The target was the H/ACA RNA-protein complex protein Gar1 from Nitrososphaerota, possibly a single domain of it.

Target sequence: MEQTGLALHIAKSGRLIIQCKSKKVNGKNVFDQRGNKIAKISEIIGPVKSPYISAIPLNEKAKRVIGKKVYIK

Starting nanobody, numbered sequentially along the chain: QVQLVESGGGLVQPGGSLRLSCAASGSISSFALMGWYRQAPGEQRESVASMTNSGITYYADSVKGRFTISRDNAKNTVALQMNSLKPEDTAVYYCHAARWEGSDLLDYWGQGTQVTVSS

Predicted starting complex, target first:
């Protein structure tokens, strides 16, 4: 099953912040539209009804998805 | 029944400008993401520019500084101002939108509009 998110920005901590409405994403990885693994999900943050994913970037491609749809596997 | 309708394509000389517009109908809610993809003959469809409903933008490296995306969230419209056009910008341009439907971020596509940059 392929889950999707919307990449918003890189936080001051260096984490990639992703809007995602699925709650079962812990331990998964973030992929760009070409199938490259770009980040590893660390935690879910924010309000219960509007959560965000905080992911640890794995490479420079994580910056290139800001403003785009991303995939969680 | 979301429908995306593009306009503004056409034939233009190198160095010229075009403005693409896209209106979404069949939805009362705003889209989380709107933008533009393009596909030239024999090539993969690629993302050109996008904007979230909060104003976060993406531009492909090949168009940065030449193309500007804008959107009107209330009207569910998105536009692409294309300046300094080059022959390599020749492609079919597709309006794209995505909105949350439950936990899924679902994609919607327009029919495409041809942009040709040629002498």
């Amino acid at each position: 099953m392929e889950q999707t998110g919307l990449a918003l920005h890189i936080a001051k901590s260096g984490r990639l912040i992703i809007q995602c409405k699925s709650k079962k994403v812990n331990g998964k990885n973030v992929f760009d539209q070409r199938g490259n693994k770009i980040a590893k999900i660390s935690e879910i943050i924010g309000p219960v009804k509007s959560p965000y994913i905080s992911a640890i970037p794995l490479n420079e491609k994580a910056k290139r998805v800001i403003g785009k749809k991303v995939y969680i596997k | 029944q979301v429908q995306l309708v593009e306009s503004g394509g056409g034939l233009v000389q190198p160095g010229g400008s075009l403005r693409l517009s896209c209106a979404a109908s069949g939805s009362i809610s705003s889209f989380a993401l709107m933008g533009w993809y393009r596909q030239a003959p024999g090539e993969q469809r690629e993302s050109v520019a996008s904007m979230t409903n909060s104003g976060i933008t993406y531009y492909a490296d090949s168009v940065k500084g030449r193309f500007t995306i804008s959107r009107d969230n209330a009207k569910n419209t998105v536009a692409l101002q294309m300046n300094s056009l080059k022959p390599e910008d020749t492609a079919v341009y597709y309006c794209h939108a995505a909105r949350w439907e439950g936990s899924d971020l679902l994609d919607y596509w327009g029919q495409g509009t041809q942009v040709t940059v040629s002498s």

All structures and binding changes described here were computational predictions, not experimental observations.

## Mutant 1: Leu105Glu

The binder's Leu105, in CDR3, made backbone hydrogen bonds to the target's Thr4 and Lys69 and packed against Lys69. Introducing Leu105Glu was predicted to lower binding sharply. No reliable pose emerged. Glutamate might have paired with the lysine, but the position apparently depended more on nonpolar packing.

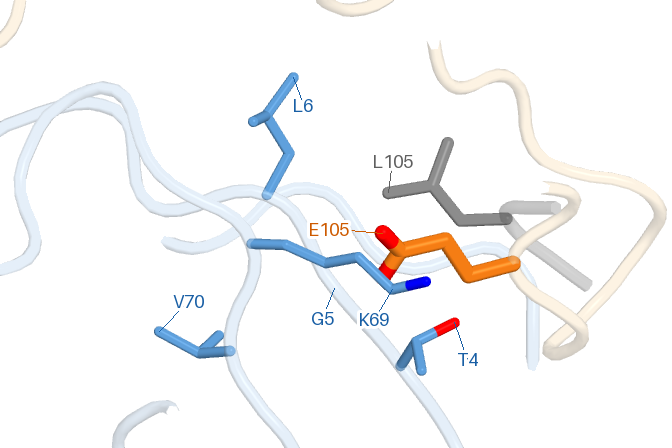
Leu105Glu laid onto the earlier pose near target Thr4 and Lys69, with the old side chain gray, the new one orange and target residues blue. Throughout, dashed lines are the polar contacts of just the one model drawn; the text follows the consensus of the predictions, so the two can differ.

## Mutant 2: Leu105Thr

Threonine replaced the same leucine beside the target's Thr4 and Lys69. With Leu105Thr, the binder's modelled engagement was severely impaired. The complex could not be placed with confidence, suggesting that removing the charge was not enough when the side chain was short and polar.

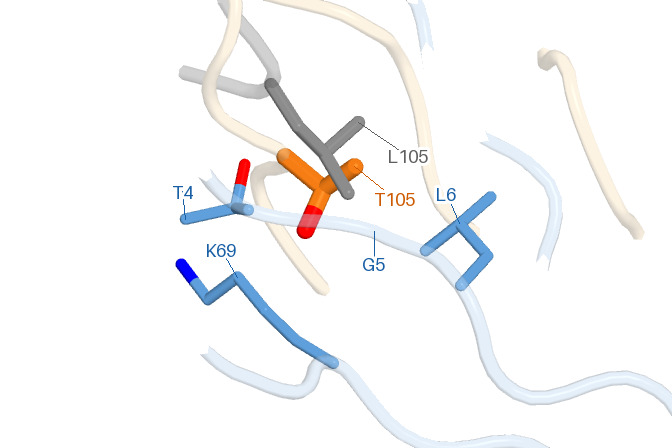
Leu105Thr with target Thr4, Gly5, Leu6 and Lys69.

## Mutant 3: Tyr58Met

The binder's Tyr58, in CDR2, lay against the target's Gly67 and Lys68. The prediction placed Tyr58Met below the running best. Methionine rested on the target's Arg64 instead, and the binder's Trp100 gained a hydrogen bond to target Gln19. A flexible chain probably covered the glycine less well than a flat ring.

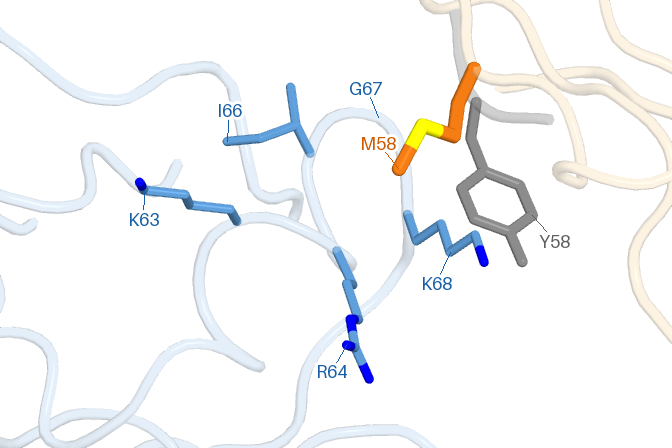
Tyr58Met with target Arg64, Gly67 and Lys68.

## Mutant 4: Leu33Ile and Leu105Glu

This mutant paired Leu105Glu with a replacement of the binder's Leu33, a CDR1 residue touching the target's Leu6 and Lys68. Introducing both was expected to weaken binding greatly, and no dependable pose resulted. Leu105Glu had done the same alone, so the effect of Leu33Ile remained unknown.

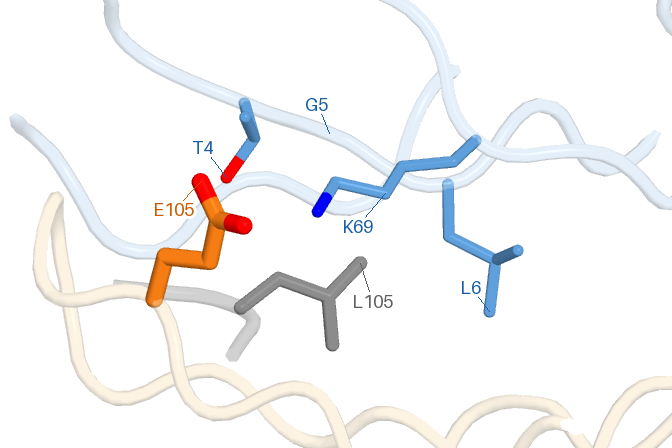
Leu105Glu laid onto the earlier pose, with target Thr4, Leu6 and Lys69.

## Mutant 5: Ser103Val

The binder's Ser103, in CDR3, sat against the target's Lys21 and Ser22. With Ser103Val, predicted engagement was enhanced, and this mutant became the running best. Valine kept the same neighbors, and its methyl groups may have suited the hydrocarbon stem of the lysine better than a hydroxyl did.

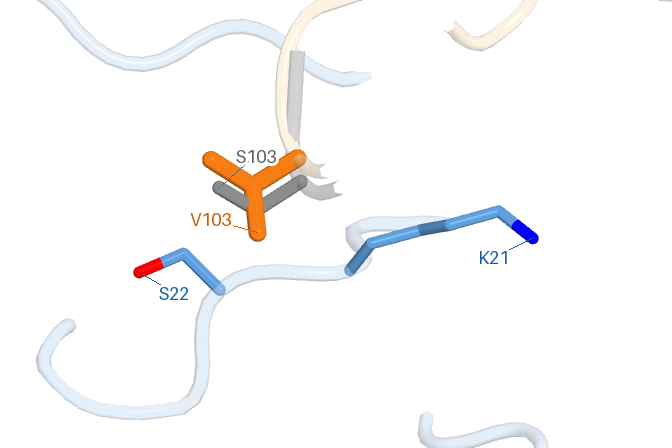
Ser103Val with target Lys21 and Ser22.

## Mutant 6: Leu105Val

Valine replaced the binder's Leu105 at its contact with the target's Thr4 and Lys69. The calculation put Leu105Val far below the running best, with no trustworthy pose. Nonpolar character alone was evidently insufficient. Like threonine, valine is shorter than leucine and branches next to the backbone.

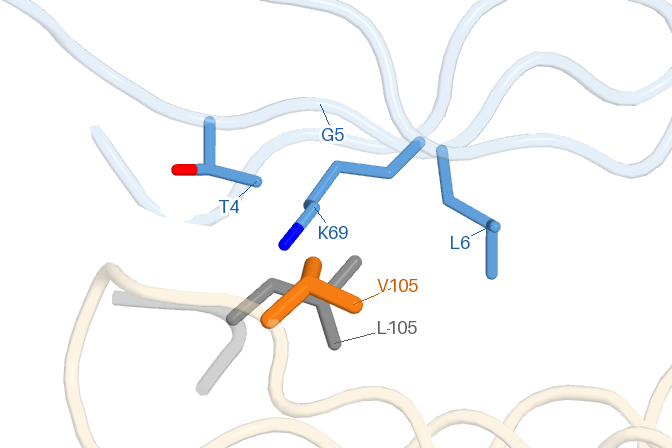
Leu105Val with target Thr4, Gly5, Leu6 and Lys69.

## Mutant 7: Ile56Leu

The binder's Ile56, in CDR2, rested on the target's Leu8. Introducing Ile56Leu was predicted to reduce binding substantially. Leucine still touched Leu8, so the contacts did not explain the loss, although the different branching may have mattered.

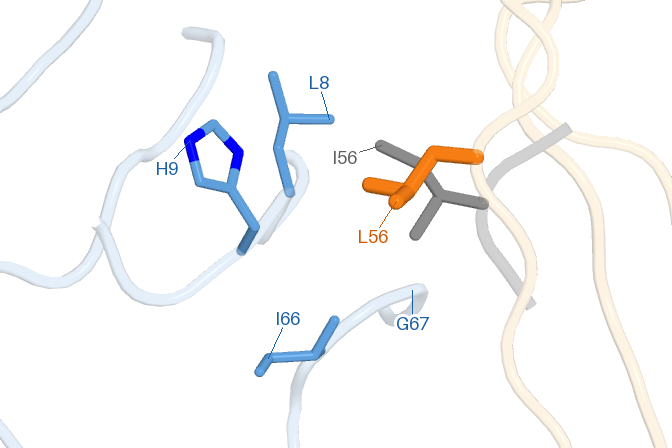
Ile56Leu with target Leu8, His9, Ile66 and Gly67.

## Mutant 8: Leu33His and Leu105Gln

Polar residues replaced the binder's Leu33, beside target Leu6 and Lys68, and its Leu105, beside target Thr4 and Lys69. With both replacements, computed engagement was heavily impaired, and the pose was uncertain. Lost nonpolar packing was a plausible cause, but neither replacement could be blamed individually.

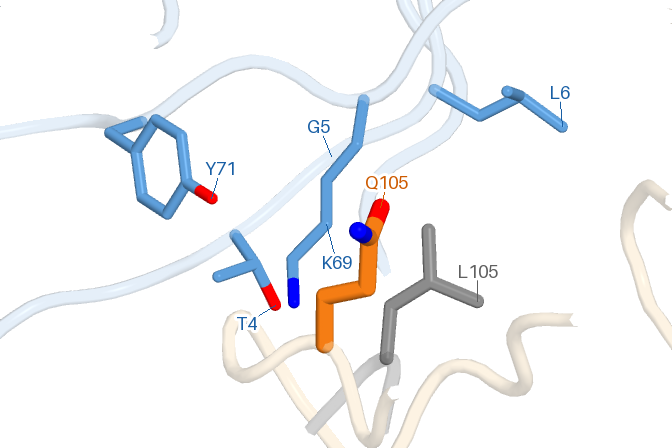
Leu105Gln laid onto the earlier pose, with target Thr4, Leu6 and Lys69.

## Mutant 9: Tyr58Arg

Arginine replaced the binder's tyrosine over the target's Gly67 and Lys68. The prediction placed Tyr58Arg far below the running best. Arginine only grazed the target's Arg64 and Ile66, and new contacts from the binder's Leu33 and Trp100 did not compensate. Losing the ring probably hurt, perhaps compounded by repulsion from nearby positive charges.

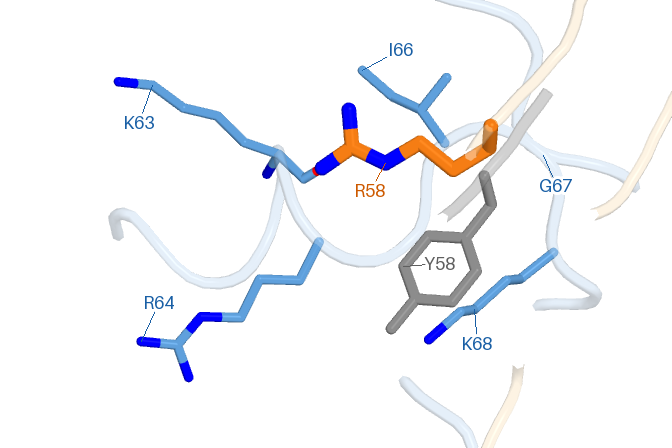
Tyr58Arg with target Arg64, Ile66, Gly67 and Lys68.

## Mutant 10: Tyr58Glu

The same tyrosine, against the target's Gly67 and Lys68, was given a negative charge instead. Introducing Tyr58Glu was expected to lower binding steeply. Glutamate merely brushed the target's Ile66 and formed no salt bridge. With both charges disfavored, the ring's packing seemed to matter more than electrostatics.

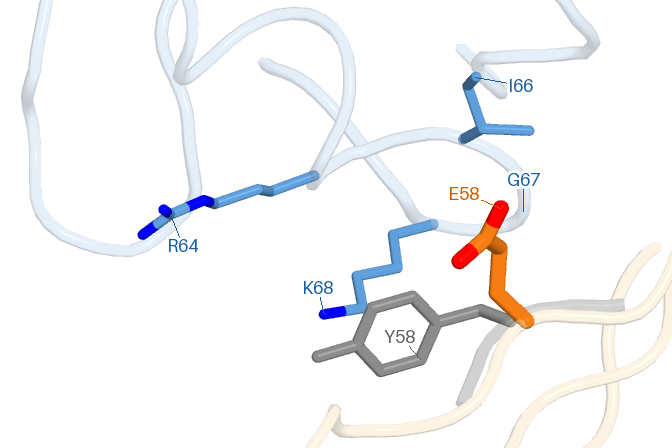
Tyr58Glu with target Arg64, Ile66, Gly67 and Lys68.

## Mutant 11: Ala98Leu and Asp104Asn

In the binder's CDR3, Ala98 had no stable target contact, and Asp104 only skimmed the target's Thr4. With Ala98Leu and Asp104Asn, modelled engagement improved, and both entered the running best alongside Val103.

Leu98 lightly touched the target's Leu6 and Lys69, and Asn104 lightly touched Glu2, Gln3 and Thr4. The binder's Tyr58 gained packing on target Leu8 and Ile66 and a hydrogen bond to the Leu8 backbone. Meanwhile, the binder's Tyr37 and Ser50 lost their hydrogen bonds, and its Leu33 left target Lys68. Added nonpolar bulk or removal of a negative charge near Glu2 may have helped, but the two replacements were not separated.

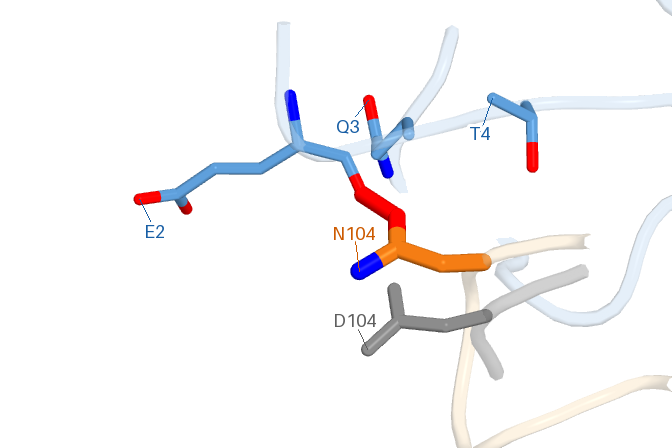
Asp104Asn with target Glu2, Gln3 and Thr4.

## Mutant 12: Tyr58Trp

The binder's Tyr58 now hydrogen-bonded to the target's Leu8 backbone and packed against Leu8, Ile66 and Gly67. The calculation put Tyr58Trp far below the running best. Tryptophan retained only the Ile66 contact. Being aromatic was apparently not enough, since tyrosine's size and hydroxyl both seemed to contribute.

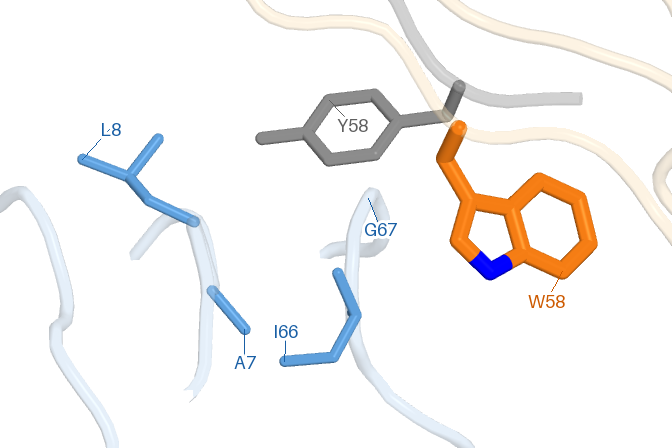
Tyr58Trp with target Ala7, Leu8, Ile66 and Gly67.

## Mutant 13: Leu105His

By now the binder's Leu105 packed against the target's Gly5, Leu6 and Lys69, while keeping its backbone hydrogen bonds to Thr4 and Lys69. Introducing Leu105His was predicted to lower binding drastically. Histidine touched and hydrogen-bonded to Thr4 alone, the pose shifted, and the binder's Tyr58 lost target Leu8 and Ile66. A polar ring probably could not fill leucine's place.

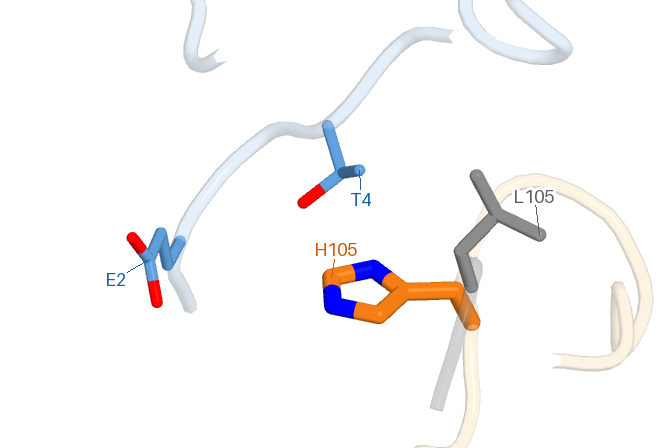
Leu105His with target Glu2 and Thr4, the old binder laid onto the new pose.

## Mutant 14: Leu33Val

The binder's Leu33 leaned on the target's Leu6. With Leu33Val, expected engagement was impaired. Valine still reached Leu6, but the binder's Trp100 lost target Thr4 and its Leu105 lost target Gly5. The longer leucine may have helped hold CDR3 against this stretch.

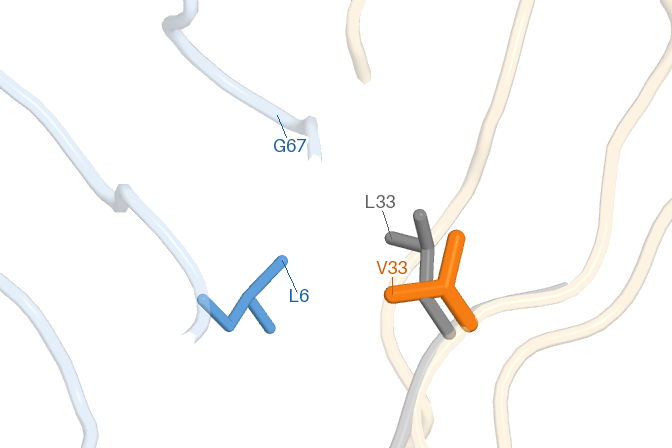
Leu33Val with target Leu6 and Gly67.

## Mutant 15: Asn104Gly

The binder's Asn104 made only glancing contact with the target's Glu2, Gln3 and Thr4. The prediction placed Asn104Gly above the running best, and it was carried forward. Glycine stayed loosely near Glu2 and Thr4, while the binder's Val103 left target Lys21. The contacts offered no clear explanation, though glycine may have allowed a more comfortable turn in CDR3.

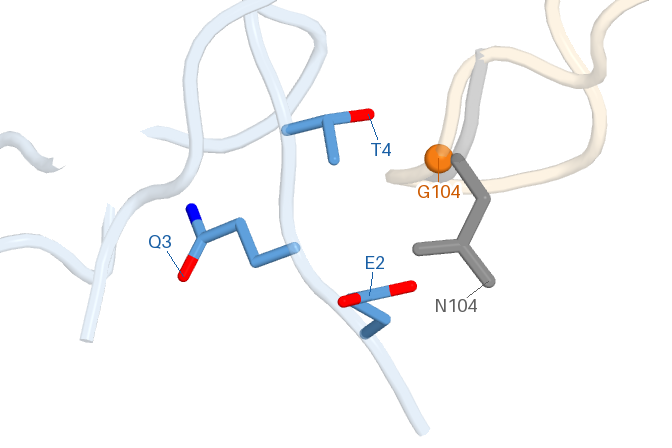
Asn104Gly with target Glu2, Gln3 and Thr4.

## Mutant 16: Leu105Val

Valine was tried again at the binder's Leu105, which still bonded through its backbone to target Thr4 and Lys69 and covered Gly5, Leu6 and Lys69. Introducing Leu105Val was predicted to cut binding sharply, and no convincing pose was found. The remodelled loop apparently still needed leucine's reach and shape.

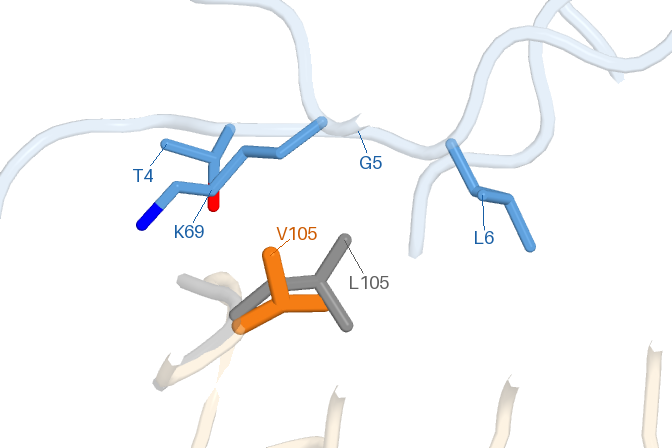
Leu105Val with target Thr4, Gly5, Leu6 and Lys69.

## What the predictions favored

The best design overall was mutant 15, carrying Ala98Leu, Ser103Val and Asp104Gly relative to the start. Its predicted binding was far better than the starting nanobody's, and its interface was modelled with confidence.

Final sequence: QVQLVESGGGLVQPGGSLRLSCAASGSISSFALMGWYRQAPGEQRESVASMTNSGITYYADSVKGRFTISRDNAKNTVALQMNSLKPEDTAVYYCHALRWEGVGLLDYWGQGTQVTVSS

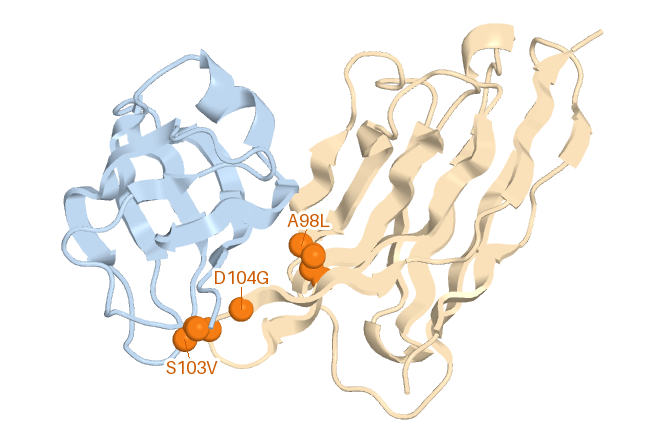
The final complex, with the target pale blue, the binder pale orange and side chains differing from the start as orange spheres.

The predictions favored a binder that covered the target's Thr4 to Leu8 and Ile66 to Lys69 with closely fitting nonpolar groups and backbone hydrogen bonds. Position 105 called for leucine against target Gly5, Leu6 and Lys69, and position 58 for tyrosine against target Leu8, Ile66 and Gly67. Every alternative tried at either position fared worse. Leucine was preferred over valine at 33, and isoleucine over leucine at 56, although Ile56 was not among the final contacts.

In the final model, the binder's Trp100 packed against target Thr4 and Gln19 to Lys21, its Asp107 formed a salt bridge with target Lys69, and its Gln44 hydrogen-bonded to target Arg34. None of these three binder residues was varied.

The predicted gains came within CDR3. They favored a small nonpolar valine at 103, which ended against target Gln3 with a backbone hydrogen bond to Thr4, and glycine at 104. Leucine at 98 was retained but never tested alone. The changes to avoid were charges at 58 or 105, a larger ring or flexible chain at 58, and shorter or polar side chains at 105.